Mutating a nanobody against an Hpt domain-containing protein

The target is an Hpt domain-containing protein from Planctomycetota.

Target sequence: MIRLKNMDSVQPIYSQLACDPEIADIVDMFVSEIPGRVEKMLRQLNEKNWDELQRTAHQLKGSAGSYGFEPLSPSAHRVEQAIRNGEPEETIRQCVVELIDLCGQVRCGRPE

Starting nanobody sequence: EVQLVESGGGLVQAGGSLRLSCVASGIDIENDFMAWYRQPPGNERDWVATIGDDESLYADSVKGRFTVSRDNAKNTLYLQMNSLEPEDTATYYCWDVYNDIWGQGTLVTVSS

The two are predicted to dock like this:
């Protein structure tokens, strides 16, 4: 059973820095923390904790960029901006869902 | 008019399996970002799993034992629970995150 190799995954996101052995461990740590970050954002969304959700999105934007996961940064930015601009809750939910969907595509290692 | 209705809960011995269903009516959940949560007796609701377009994410406590899936033709979300443990005892809820709609829950009791 090769659940670890998700053959149904269409668009995996790898770190642009994955070939650098000096940061591979840090990249792996970032990926391993993704489920916890998702749980945190879902809790903040459900509780309508907009200030904390904005802060979580901001932190994710910065760390994703630093560790070479650039595709996450624009999506995390959209969450920040939707909250900062006072956009409707439905829009904030849409932005958060899009970010979390990208989080599900993040992978350790490097592209083959 | 919109409802999510969970079913499939019940009493099961440790090591057993159950499949929960969440049937949507009044909305089409095709490709919606969906989540399963559980509330153990006397505790707060805990995240279990999410499913988006292509990817699923799981809490560490259920990874490898639980599988989330959907059948768009039946407008139904599933949670397959294997290798059940007494700590899995809880009321299980589905949540359409995009539309912010919760089901009423189905009770799972795992006895030793």
């Amino acid at each position: 059973m090769i659940r670890l190799k998700n053959m149904d995954s269409v668009q995996p996101i790898y770190s642009q820095l994955a070939c650098d052995p000096e940061i591979a461990d840090i990249v792996d740590m970032f990926v391993s923390e993704i489920p916890g970050r998702v749980e945190k954002m879902l809790r903040q969304l459900n509780e309508k904790n907009w200030d904390e959700l904005q802060r979580t999105a901001h932190q994710l934007k910065g760390s994703a960029g630093s560790y070479g996961f650039e595709p996450l940064s624009p999506s995390a930015h959209r969450v920040e901006q939707a909250i900062r601009n006072g956009e409707p809750e439905e829009t904030i939910r849409q932005c958060v869902v899009e970010l979390i969907d990208l989080c599900g595509q993040v992978r350790c290692g490097r592209p083959e | 008019e919109v409802q999510l209705v969970e079913s499939g809960g019940g009493l099961v011995q440790a090591g057993g399996s159950l499949r929960l269903s969440c049937v949507a009516s009044g909305i089409d959940i095709e490709n919606d970002f969906m989540a399963w949560y559980r509330q153990p007796p006397g505790n707060e609701r805990d995240w279990v799993a999410t499913i988006g377009d292509d990817e699923s994410l799981y809490a560490d406590s259920v990874k490898g034992r639980f599988t989330v899936s959907r059948d768009n033709a039946k407008n139904t979300l599933y949670l397959q629970m294997n290798s059940l443990e007494p700590e899995d005892t809880a009321t299980y809820y589905c949540w359409d995150v995009y539309n912010d709609i919760w089901g009423q829950g189905t009770l799972v009791t795992v006895s030793s």

All structures and binding outcomes described here come from computational prediction, and none has been measured.

The first step makes Thr50→Ile + Leu57→Gly in the binder's CDR2 loop, and the predicted outcome against the starting baseline is a loss. Leu57 rests on target Val38 and Gly104, while Thr50 only grazes target Leu42. The variant cannot be placed reliably on the target. Removing leucine's hydrophobic side chain is a plausible cause, though the two mutations are not separated.

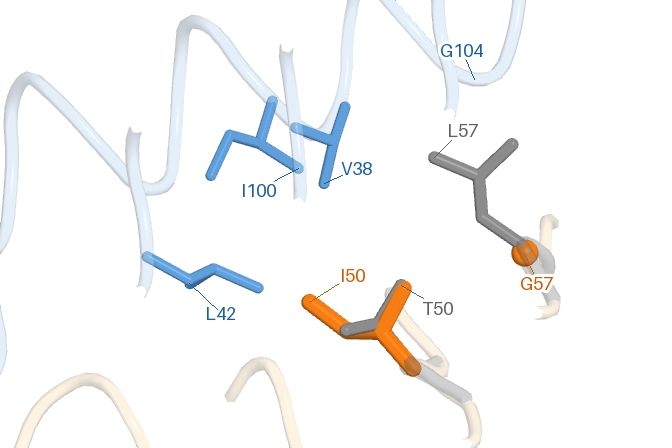
Leu57→Gly + Thr50→Ile overlaid on the baseline pose near target Val38, Leu42 and Gly104, with old side chains gray, new ones orange and target residues blue. Here and below, any dashes link polar atoms that lie close in one sampled model; only those that persist from model to model count as bonds in the text.

Carrying Leu57→Phe + Tyr98→Thr, the binder is expected to attach less firmly. Tyr98, in CDR3, lies against target Gln94 and makes a backbone hydrogen bond to target Arg93. Threonine may be too short to cover that surface, but no dependable pose emerges to confirm this.

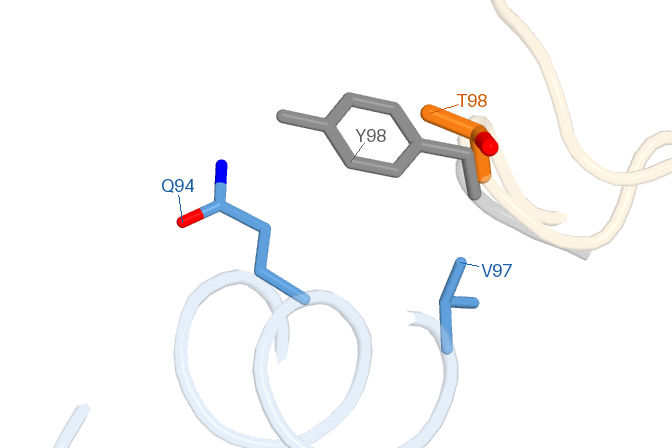
Tyr98→Thr overlaid on the baseline pose beside target Gln94 and Val97.

For Glu55→Lys + Asn99→Glu, the computed verdict is unfavorable. Glu55 in CDR2 forms a salt bridge with target Arg107, whereas Asn99 hardly reaches target Arg93. Lysine would put a positive charge near Arg107, although the variant's placement is too uncertain to show any repulsion.

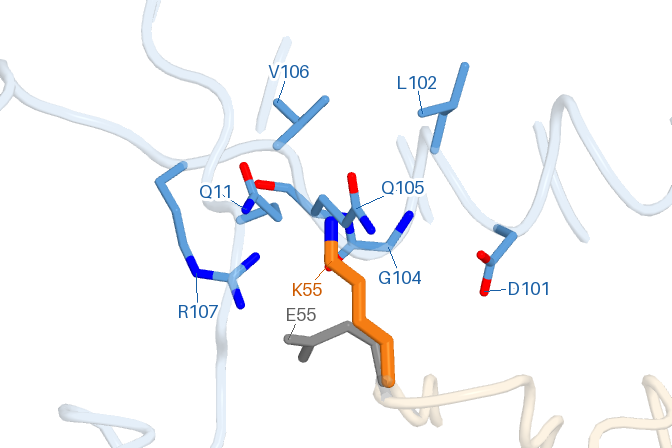
Glu55→Lys overlaid on the baseline pose near target Gly104 and Arg107.

Following Tyr98→Leu, predicted binding is essentially unaltered. Leucine keeps the backbone hydrogen bond to target Arg93 and packs against target Arg93, Gln94 and Val97. The aromatic ring therefore seems dispensable, but the wider contact brings no advantage, and the baseline keeps tyrosine.

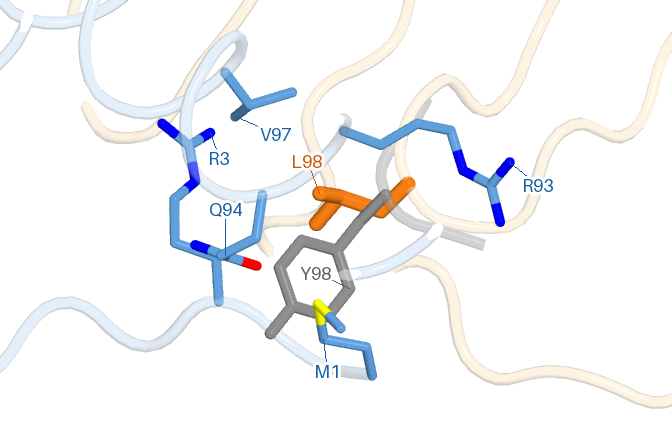
Tyr98→Leu with target Arg93, Gln94 and Val97.

The Leu57→Met + Asp100→Leu variant is predicted to bind less avidly than the baseline. Asp100 in CDR3 forms salt bridges with target Lys48 and Arg93, which leucine cannot do. The variant has no convincing pose, and the more flexible methionine may share the blame.

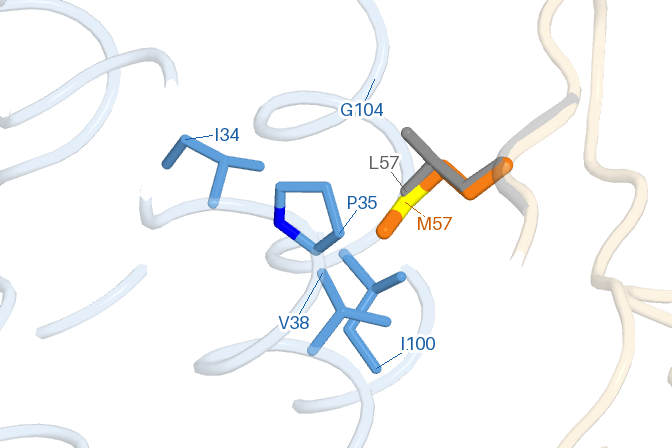
Leu57→Met overlaid on the baseline pose near target Val38 and Gly104.

The modelled outcome for Glu55→Ser + Tyr98→Lys is a loss, and the starting design remains the baseline. Serine gives up the salt bridge to target Arg107, and lysine would bring positive charge near target Arg93. Without a trustworthy pose, neither effect can be singled out.

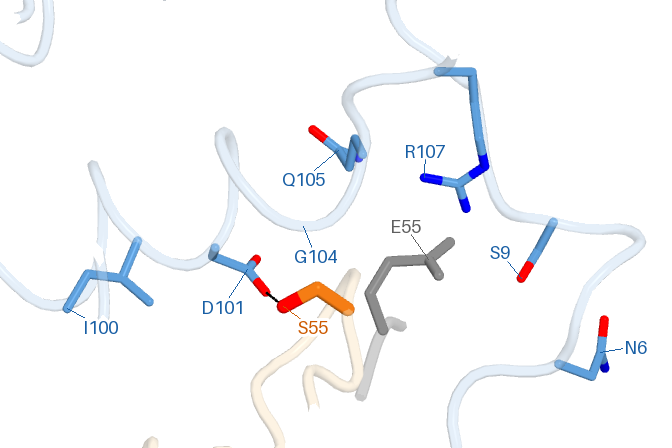
Glu55→Ser with target Asp101, Gly104 and Arg107.

With Asp54→His + Glu55→Gly, the binder is expected to attach more firmly, and this variant becomes the baseline. Asp54 only brushes target Val10. In a shifted pose, His54 hydrogen-bonds to target Asp101 through both backbone and side chain, and packs against it and target Gln105. Gly55 makes little contact, so the Arg107 salt bridge appears expendable. Binder Phe33, Asp53 and Leu57 also gain contacts with target Asp101, Leu4 and Cys103, respectively. Replacing two acids near Asp101 while supplying a hydrogen-bond partner plausibly helps, with the credit belonging to the pair.

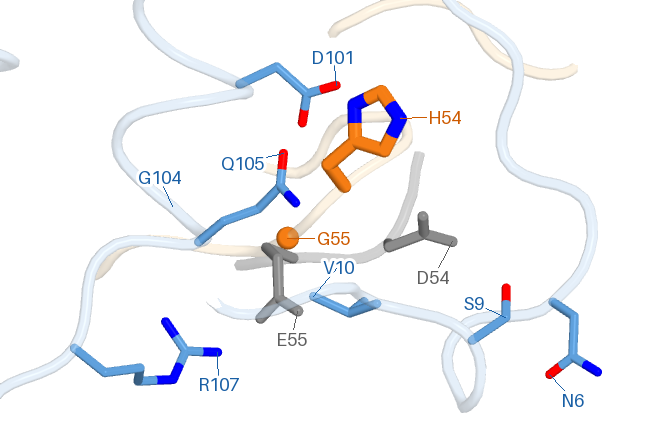
Asp54→His + Glu55→Gly with target Val10, Asp101, Gln105 and Arg107.

For Asn31→Trp + Asp32→Phe in CDR1, the predicted verdict is unfavorable. The original residues scarcely engage the target. Both new rings lie against target Arg3, Trp31 forms a backbone hydrogen bond with target Leu4, and binder Tyr98 picks up target Met1 and Glu90. These contacts do not explain the loss, a reminder that a larger interface need not be a better one.

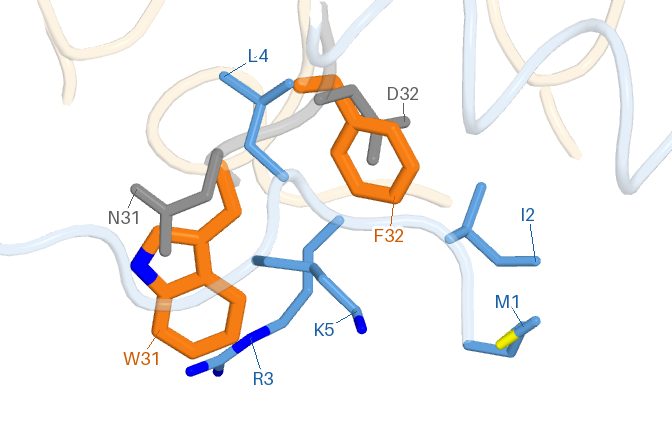
Asn31→Trp + Asp32→Phe with target Ile2, Arg3, Leu4 and Lys5.

After Leu57→Phe alone, computed binding is about the same, so leucine stays. The ring retains leucine's contacts with target Ile34, Val38, Cys103 and Gly104 and adds target Pro35 and Ile100. Meanwhile, binder Trp47 loses target Val38 and Leu42, and binder Phe33 loses target Asp101, which may cancel the benefit.

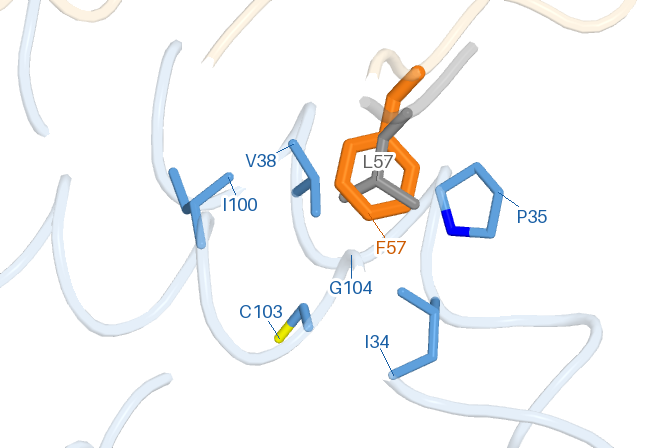
Leu57→Phe with target Ile34, Pro35, Val38 and Ile100.

The Asp100→Asn variant is predicted to bind about as well as the baseline and is not kept. Asparagine still leans on target Arg93 but loses the salt bridge to it, and binder contacts with target Leu42 and Leu4 lapse elsewhere. Relief from the nearby negative charge of target Glu89 may compensate.

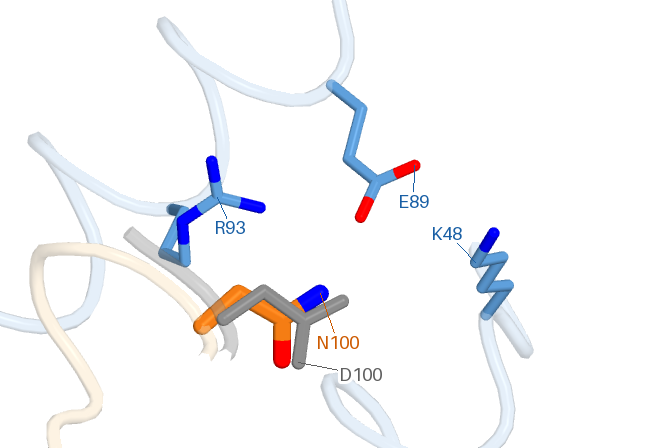
Asp100→Asn with target Lys48, Glu89 and Arg93.

The computed outcome for Asp53→Lys + Asp100→Leu, relative to the baseline, is a large loss. Asp53 touches target Leu4 and makes a backbone hydrogen bond to target Asp101 despite their like charges. Lysine might seem a natural partner for that acid, but it arrives with the removal of the Arg93 salt bridge, and no reliable pose reveals what either mutation does.

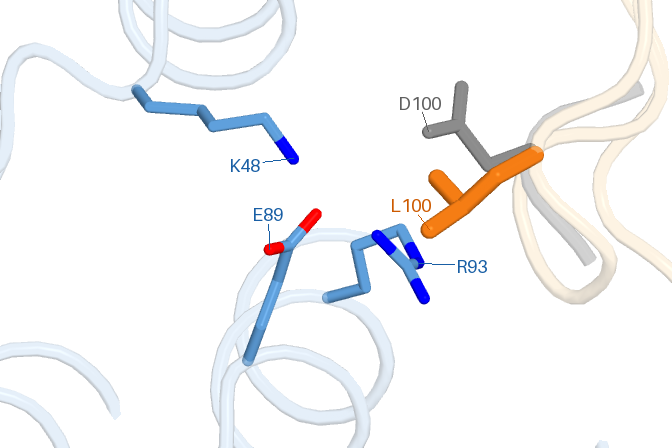
Asp100→Leu overlaid on the baseline pose near target Lys48, Glu89 and Arg93.

Carrying Asp53→Gly + Tyr98→Trp, the binder is expected to attach with roughly equal firmness. Its pose, however, is different. Gly53 bonds through its backbone to target Glu33 instead of Asp101, and Trp98 leaves target Gln94 for Phe30, Glu33, Arg37, Gln59 and Ser63. A similar outcome can thus conceal another binding mode. The baseline is unchanged.

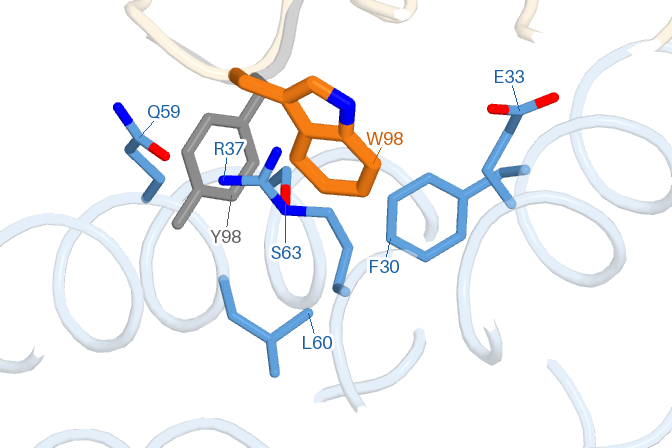
Tyr98→Trp near target Phe30, Glu33, Arg37 and Gln59, with the old binder overlaid on the new pose.

For Asp100→Gly, the modelled verdict is strongly unfavorable, with no well-defined pose. Glycine removes both the salt bridge and the side-chain packing against target Arg93. Since asparagine is tolerated here, the likelier cause is lost packing or a looser CDR3 backbone, rather than charge alone.

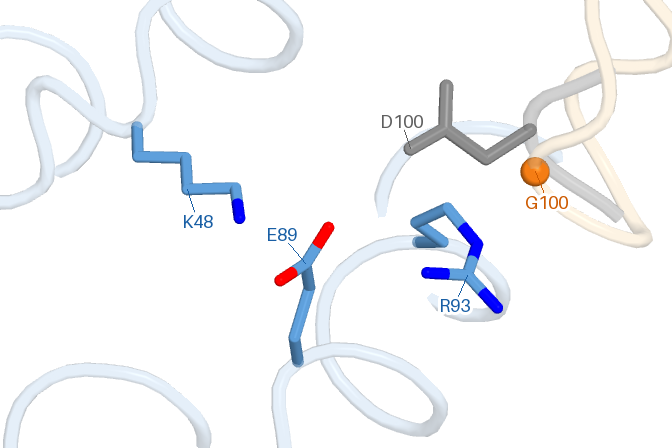
Asp100→Gly with target Lys48, Glu89 and Arg93.

Following Phe33→Leu in CDR1, predicted binding is enhanced, and the mutation joins the baseline. Leucine holds on to target Val97 and Ile100 but no longer touches target Asp101. A smaller aliphatic group may fit this hydrophobic patch without crowding the acid. The contacts give only a partial explanation, since binder Trp47 loses target Val38, Asp53 loses target Leu4, and Tyr98 loses its hydrogen bond to target Arg93.

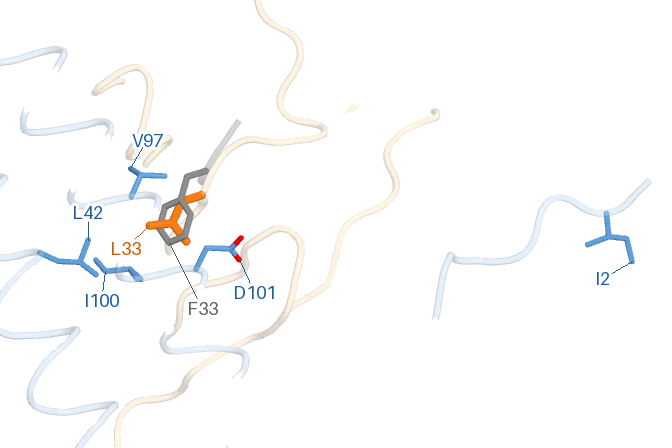
Phe33→Leu with target Val97, Ile100 and Asp101.

The Leu33→Trp + Gly52→His variant is predicted to bind far less avidly than the baseline. Leu33 sits on target Val97 and Ile100, and Gly52 just reaches target Asp101. Enlarging both may overfill this space, though there is no credible pose in which to check.

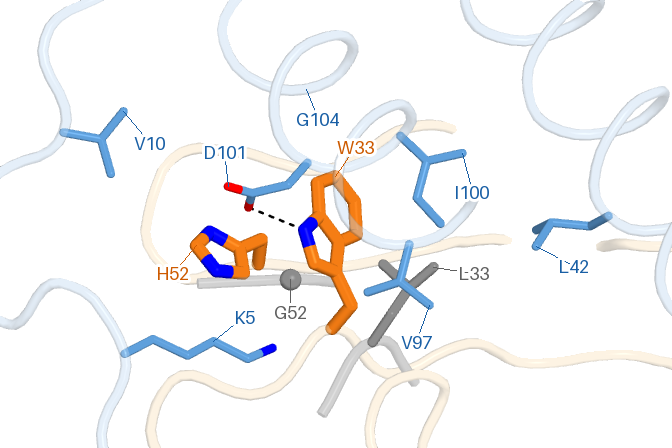
Leu33→Trp + Gly52→His with target Val97, Ile100 and Asp101.

The predicted outcome for Asp53→Thr + Val97→Thr in the binder is a large loss. The pose shifts, and Thr53 replaces the like-charge pairing with an extra hydrogen bond to target Asp101. Binder Thr97 keeps the backbone bond to target Arg93 but loses valine's packing on target Leu42 and Val97. A hydroxyl on that hydrophobic surface is a reasonable suspect, although it is not tested alone.

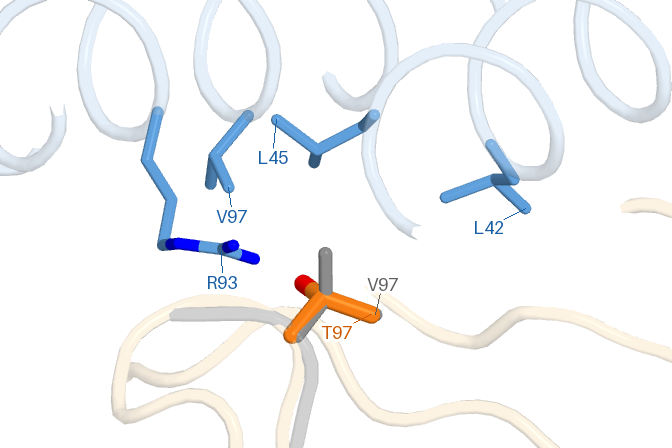
Binder Val97→Thr with target Leu42, Arg93 and Val97.

With Asp53→Val + Leu57→Phe, the binder is expected to attach more firmly, and both mutations are kept. Val53 preserves the backbone bond to target Asp101, removes the like charge and regains target Leu4. Phe57 adds target Pro35 to leucine's contacts. Binder Thr50 now packs against target Leu42, while His54 reaches target Gly104 and hydrogen-bonds to target Gln105. Phenylalanine alone is neutral on an earlier baseline, which suggests that valine or the combination matters.

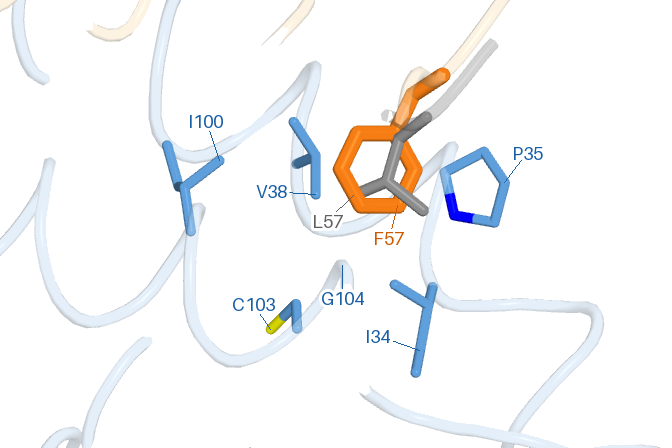
Leu57→Phe with target Ile34, Pro35, Val38 and Cys103.

The best design overall carries Phe33→Leu + Asp53→Val + Asp54→His + Glu55→Gly + Leu57→Phe. It is predicted to bind far better than the start, with a confidently modelled interface.

Final sequence: EVQLVESGGGLVQAGGSLRLSCVASGIDIENDLMAWYRQPPGNERDWVATIGVHGSFYADSVKGRFTVSRDNAKNTLYLQMNSLEPEDTATYYCWDVYNDIWGQGTLVTVSS

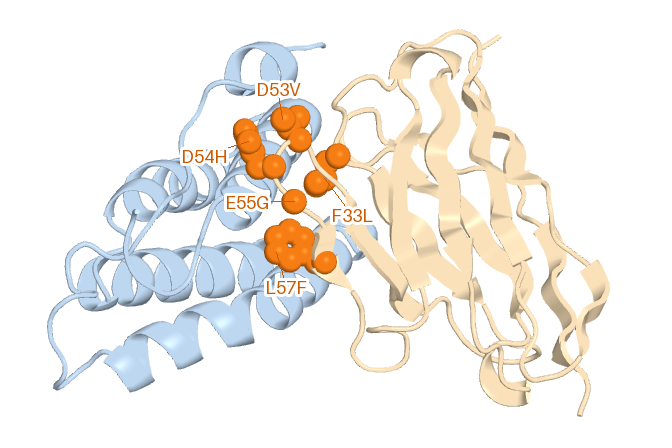
The final complex, with the target pale blue, the binder pale orange and side chains that differ from the start as orange spheres.

The predictions favor a binder that covers the target's hydrophobic helical surface with well-sized nonpolar side chains. Binder position 33 prefers leucine to phenylalanine against target Val97 and Ile100, and binder Val97 covers target Leu42 and Val97. Position 57 takes leucine or phenylalanine against target Ile34, Val38, Cys103 and Gly104, and position 98 accepts tyrosine or leucine beside target Gln94. Binder Trp47 and Trp95, never mutated, add packing at target Pro35 and Glu39 and at target Leu42 and Asn46, respectively.

Around target Asp101, the predictions favor a CDR2 without its run of acids, with valine at 53, hydrogen-bonding histidine at 54 and glycine at 55. Against target Arg93, they favor aspartate or asparagine at binder position 100, where glycine is best avoided. On the weaker evidence of paired mutations, they also argue against leucine at binder position 100, glycine at 57, a polar residue at 97, and bulky rings at 31 and 32 or at 33 and 52.